The target is small ribosomal subunit protein bS6 from Ignavibacteria. Its site is a sheet face of hydrophobic and charged residues, bordered by loops. The binder is a nanobody, and both chains are numbered sequentially. All structures and outcomes here are predictions, with no experiments behind them.

Target: MRRNNYESGVIINATLDDTQIDTIVAKFKELIASNGGDLKNTDLWGRKRLAYIIQKQKVGYYVFFRFEAPSEFILKLERMYKLDENILRFLTLKLDKYALGELEKQTANQALKAEPILETVIAETPEIPETPAAANGDVKEDDK

Starting binder, the first running best: EVQLVESGGGLVQAGGSLRLSCVASGIPIEKNPLAWYRQPPGNERDWVATIIGSFLDYADSVKGRFTVSRDNAKNTLYLQMNSLEPEDTATYYCWDLDNDIWGQGTLVTVSS

## Mutant 1: positions 31, 56, 57

The binder swaps are lysine 31 to glutamate, leucine 56 to threonine and aspartate 57 to valine. Lys31 lies near target Lys113, Leu56 grazes Leu91, and Asp57, in CDR2, hydrogen-bonds to Tyr52 and salt-bridges Arg89. Together the swaps weaken predicted affinity. No reliable pose emerges, perhaps because valine cannot make those polar bonds.

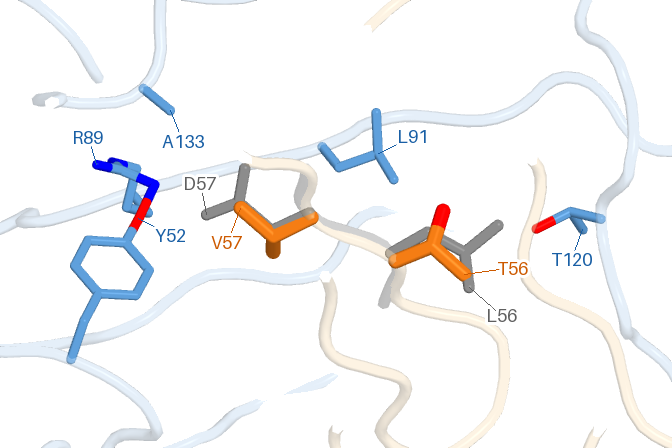
Aspartate 57 to valine and leucine 56 to threonine (old side chains gray, new orange) near target Tyr52, Arg89 and Leu91 (blue). Each close-up shows one of several predicted models, with close polar atoms joined by dashes; the description keeps to bonds found in a majority of the models.

## Mutant 2: position 50

Threonine 50 to isoleucine alters a CDR2 residue resting against target Ala51. Against the running best, modelled binding is weaker. The placement is uncertain; isoleucine may be too large here.

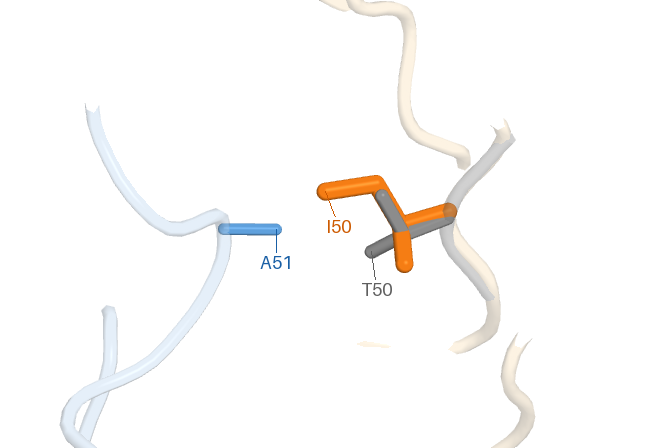
Threonine 50 to isoleucine beside target Ala51.

## Mutant 3: positions 30, 56, 100

Glutamate 30 to threonine, leucine 56 to threonine and aspartate 100 to phenylalanine replace residues that brush target Trp45, Leu91 and Arg49, respectively. Predicted affinity comes out behind. No dependable pose results, and such light contacts do not explain why.

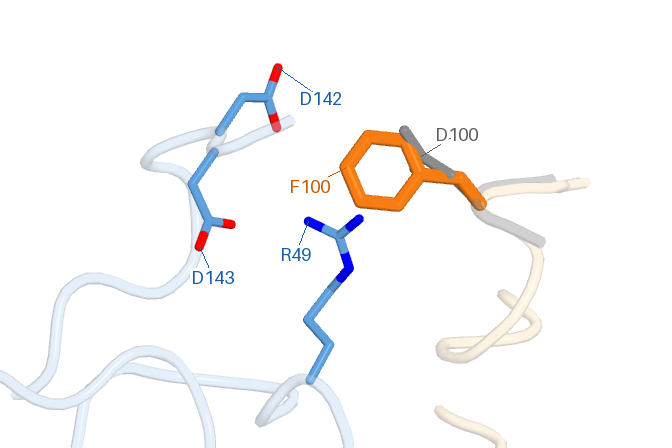
Aspartate 100 to phenylalanine near target Arg49.

## Mutant 4: positions 98, 100

CDR3 takes aspartate 98 to glutamine and aspartate 100 to arginine. Asp98 salt-bridges target Lys48, while Asp100 skims Arg49. Computed affinity turns out lower. The pose is unresolved, but removing two acids and adding a base plausibly suits this positive patch poorly.

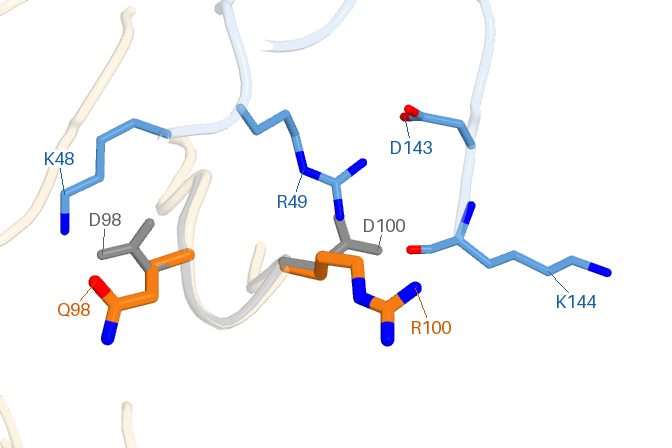
Aspartate 98 to glutamine and aspartate 100 to arginine near target Lys48 and Arg49.

## Mutant 5: position 53

The swap is glycine 53 to arginine, where CDR2 hardly reaches target Trp45. The predicted hold is tighter, making this the running best. In a shifted pose, Arg53 salt-bridges target Glu7 and Asp43 and lies against Trp45 and Phe64. A long, basic side chain likely serves both the aromatic rings and the acids.

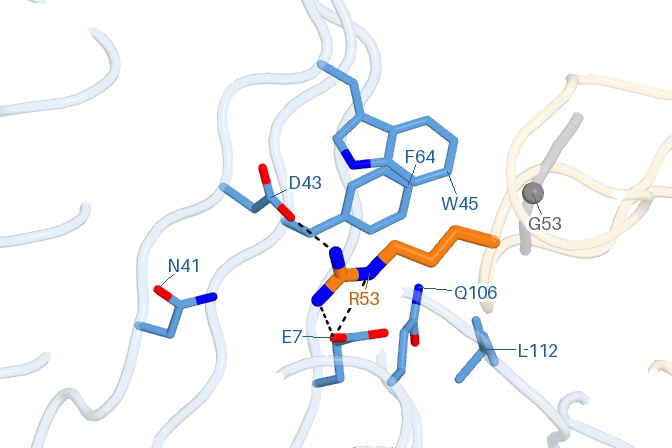
Glycine 53 to arginine among target Glu7, Asp43, Trp45 and Phe64.

## Mutant 6: positions 31, 55

Lysine 31 to threonine accompanies phenylalanine 55 to valine. Lys31 now touches target Gln110, and Phe55, in CDR2, nestles among Gly9, Ile11, Phe64, Arg89, Phe90 and Leu91. The pair is expected to lower affinity sharply. There is no trustworthy pose; valine probably cannot fill this largely hydrophobic patch.

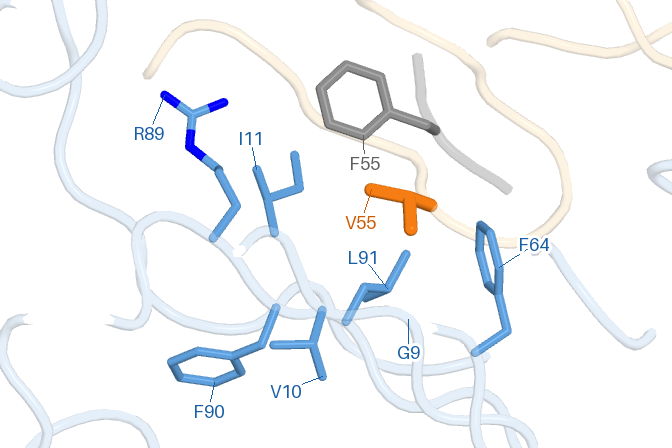
Phenylalanine 55 to valine near target Ile11, Phe64 and Leu91.

## Mutant 7: positions 52, 56, 58

CDR2 takes isoleucine 52 to threonine, leucine 56 to tyrosine and tyrosine 58 to asparagine. Ile52 meets target Trp45 and Tyr62, Leu56 grazes Leu91, and Tyr58 has no lasting partner. Predicted affinity stays about as it is, so the running best stands. Thr52 keeps both partners, Tyr56 brushes target Arg89, and gains and losses elsewhere in the shifted pose may cancel.

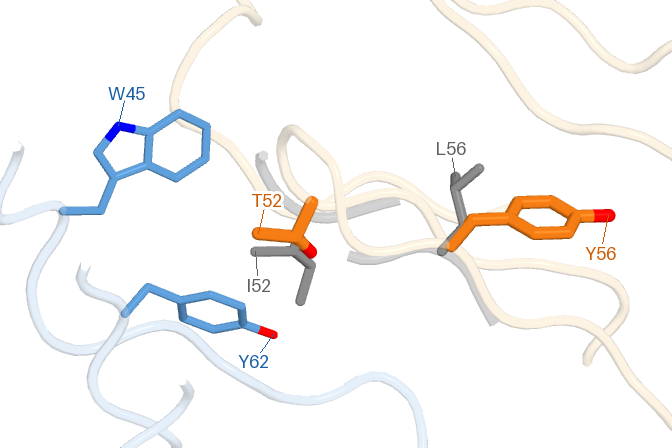
Isoleucine 52 to threonine and leucine 56 to tyrosine, with target Trp45 and Tyr62.

## Mutant 8: positions 55, 97

Phenylalanine 55 to proline joins leucine 97 to phenylalanine. Phe55 covers the hydrophobic patch; Leu97, in CDR3, touches target Leu50 and Ala51 and makes a backbone hydrogen bond to Arg49. Modelled binding is far weaker than the running best's. No pose is convincing; lost aromatic packing at 55 or crowding at 97 could be responsible.

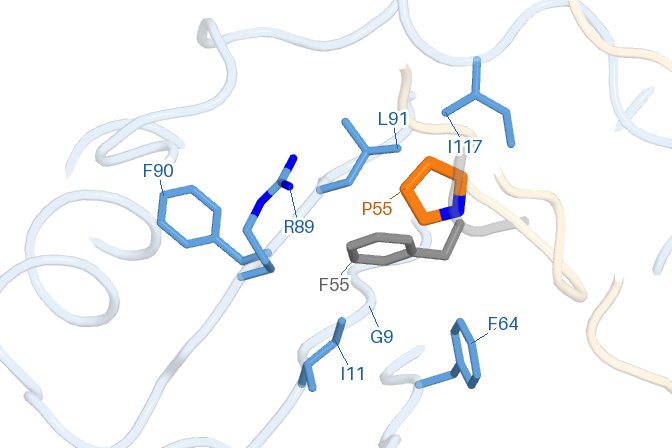
Phenylalanine 55 to proline near target Ile11, Phe64 and Leu91.

## Mutant 9: positions 54, 100

The swaps are serine 54 to asparagine and aspartate 100 to tryptophan. Ser54 hydrogen-bonds to target Glu7, and Asp100 now salt-bridges Arg49. Predicted affinity comes out far behind. The placement is unreliable, but tryptophan cannot keep the bridge, and asparagine may fit poorly where serine sits.

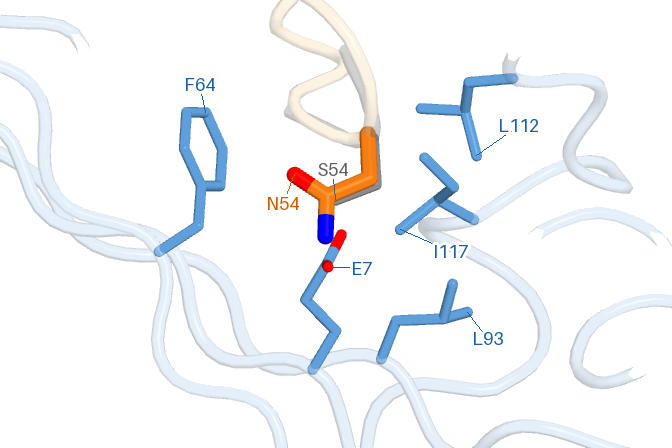
Serine 54 to asparagine near target Glu7 and Phe64.

## Mutant 10: positions 55, 56, 57

Phenylalanine 55 to glycine, leucine 56 to arginine and aspartate 57 to leucine alter the stretch spanning the target's hydrophobic patch, Tyr52 and Arg89. Computed affinity turns out much lower. The binder finds no clear pose, likely because it loses both the ring and the acid.

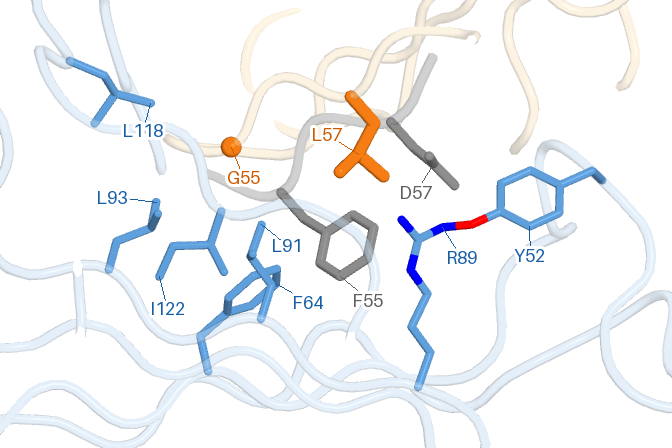
Phenylalanine 55 to glycine and aspartate 57 to leucine near target Tyr52, Phe64 and Arg89.

## Mutant 11: positions 53, 57, 97

This mutant combines arginine 53 to lysine, aspartate 57 to glutamate and leucine 97 to valine. Arg53 bridges target Glu7 and Asp43, Asp57 engages Tyr52 and Arg89, and Leu97 lines Arg49 through Ala51. The predicted hold is tighter, and all three swaps carry forward. The pose shifts with the salt bridges intact. Glu57 adds packing against target Arg89, and Val97 leans on Arg49 instead of Leu50. Similar chemistry may simply fit better, though no swap is isolated.

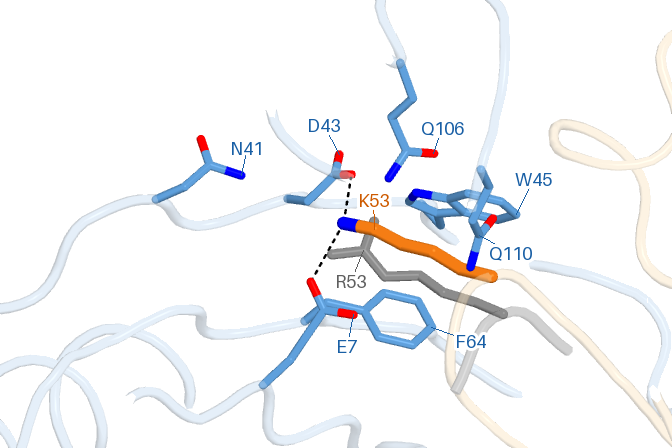
Arginine 53 to lysine among target Glu7, Asp43, Trp45 and Phe64.

## Mutant 12: positions 33, 57, 98

The swaps are proline 33 to alanine, glutamate 57 to aspartate and aspartate 98 to asparagine. Pro33, in CDR1, rests on target Lys48, which Asp98 salt-bridges; Glu57 holds Tyr52 and Arg89. The set is expected to lower affinity. Asp57 keeps the polar bonds, but Ala33 loses contact and Asn98 only grazes target Lys48, suggesting that releasing this lysine is costly.

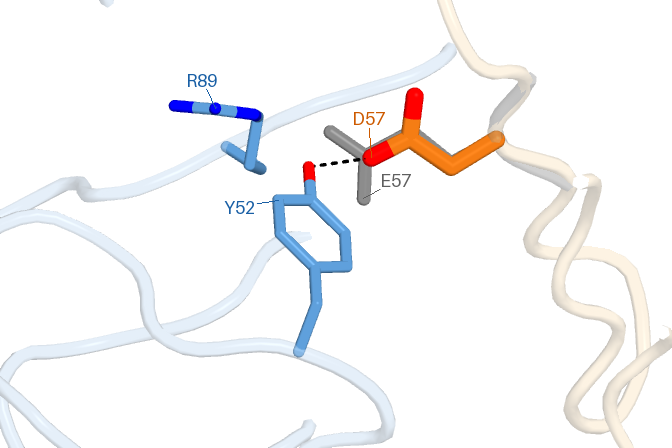
Glutamate 57 to aspartate beside target Tyr52 and Arg89.

## Mutant 13: positions 33, 58

Proline 33 to threonine accompanies tyrosine 58 to leucine. Pro33 rests on target Lys48, while Tyr58 lacks a steady partner. The pair greatly improves predicted affinity and gives the new running best. The pose shifts, with Thr33 skimming target Lys48, Arg49 and Ala51, and Leu58 brushing Ala134. These faint contacts do not explain the gain.

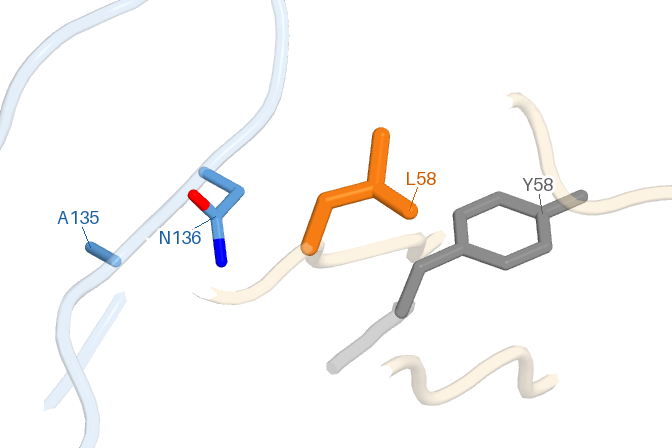
Tyrosine 58 to leucine near target Ala135 and Asn136.

## Mutant 14: positions 50, 56, 58

CDR2 takes threonine 50 to valine, leucine 56 to tyrosine and leucine 58 to phenylalanine. Thr50 sits against target Ala51, Leu56 now presses on Leu91, and Leu58 brushes Ala134. Modelled binding is stronger, so all three join the running best. Val50 keeps target Ala51, Tyr56 spans Leu91 and Leu93, and Phe58 has no stable contact. Valine, smaller than isoleucine, may fit threonine's space. Tyrosine's reach may help in this shifted pose, though it lacks that packing in mutant 7.

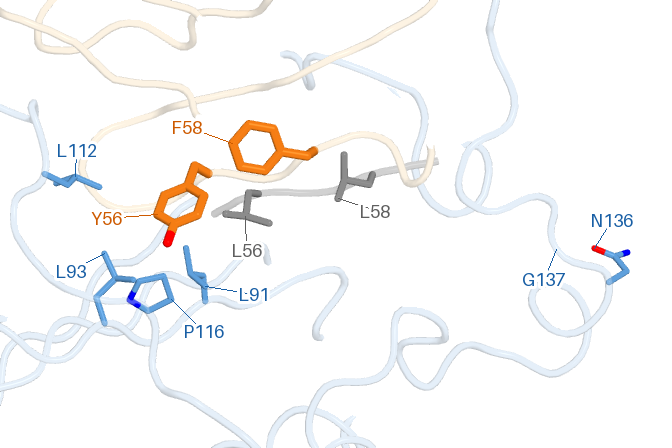
Leucine 56 to tyrosine and leucine 58 to phenylalanine, with target Leu91 and Leu93.

## Mutant 15: positions 30, 33, 53

The swaps are glutamate 30 to aspartate, threonine 33 to histidine and lysine 53 to glutamine. Glu30 grazes target Trp45, Thr33 skims the Lys48 region, and Lys53 bridges Glu7 and Asp43. Predicted affinity comes out far behind. His33 gains contacts, including a hydrogen bond to target Arg49's backbone, but Gln53 trades both bridges for a hydrogen bond to Glu7. The lost charge is a likely cause.

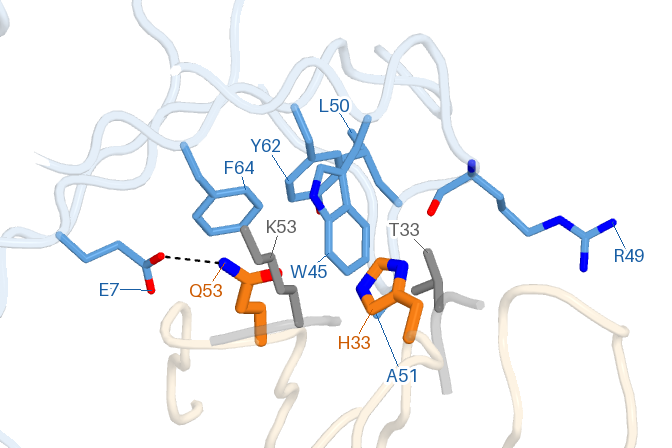
Lysine 53 to glutamine and threonine 33 to histidine near target Glu7, Trp45 and Arg49.

## Mutant 16: positions 53, 54, 55

CDR2 takes lysine 53 to arginine, serine 54 to tyrosine and phenylalanine 55 to leucine. Lys53 bridges the target's acids, Ser54 bonds to its Glu7, and Phe55 covers the hydrophobic patch. Computed affinity turns out much lower. Arg53 keeps the bridges, but Tyr54 loses the hydrogen bond and Leu55 retains only target Leu91, so those two are the likelier causes.

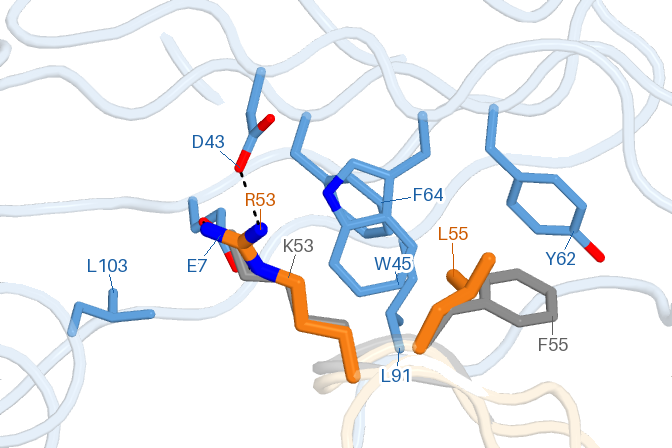
Lysine 53 to arginine and phenylalanine 55 to leucine near target Glu7, Asp43 and Leu91.

## The overall best

Mutant 14 is the overall best, predicted to bind far better than the start. It carries Thr33, Val50, Lys53, Tyr56, Glu57, Phe58 and Val97.

Final binder: EVQLVESGGGLVQAGGSLRLSCVASGIPIEKNTLAWYRQPPGNERDWVAVIIKSFYEFADSVKGRFTVSRDNAKNTLYLQMNSLEPEDTATYYCWDVDNDIWGQGTLVTVSS

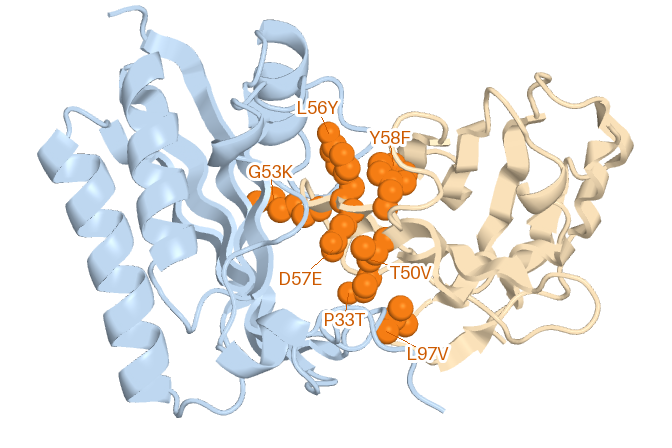
The final complex, target pale blue and binder pale orange, with changed side chains as orange spheres.

The predictions favor an interface centered on CDR2: a long, basic residue at 53 for target Glu7 and Asp43, serine at 54 for Glu7, phenylalanine at 55 for the hydrophobic patch, and an acid at 57 for Tyr52 and Arg89. CDR3 acids at 98 and 100 complement target Lys48 and Arg49. Thr33, Val50, Tyr56 and Val97 are favored only as parts of combinations.

The predictions disfavor isoleucine at 50 and, judging from combined swaps, shrinking Phe55, enlarging Ser54 or removing the paired charges.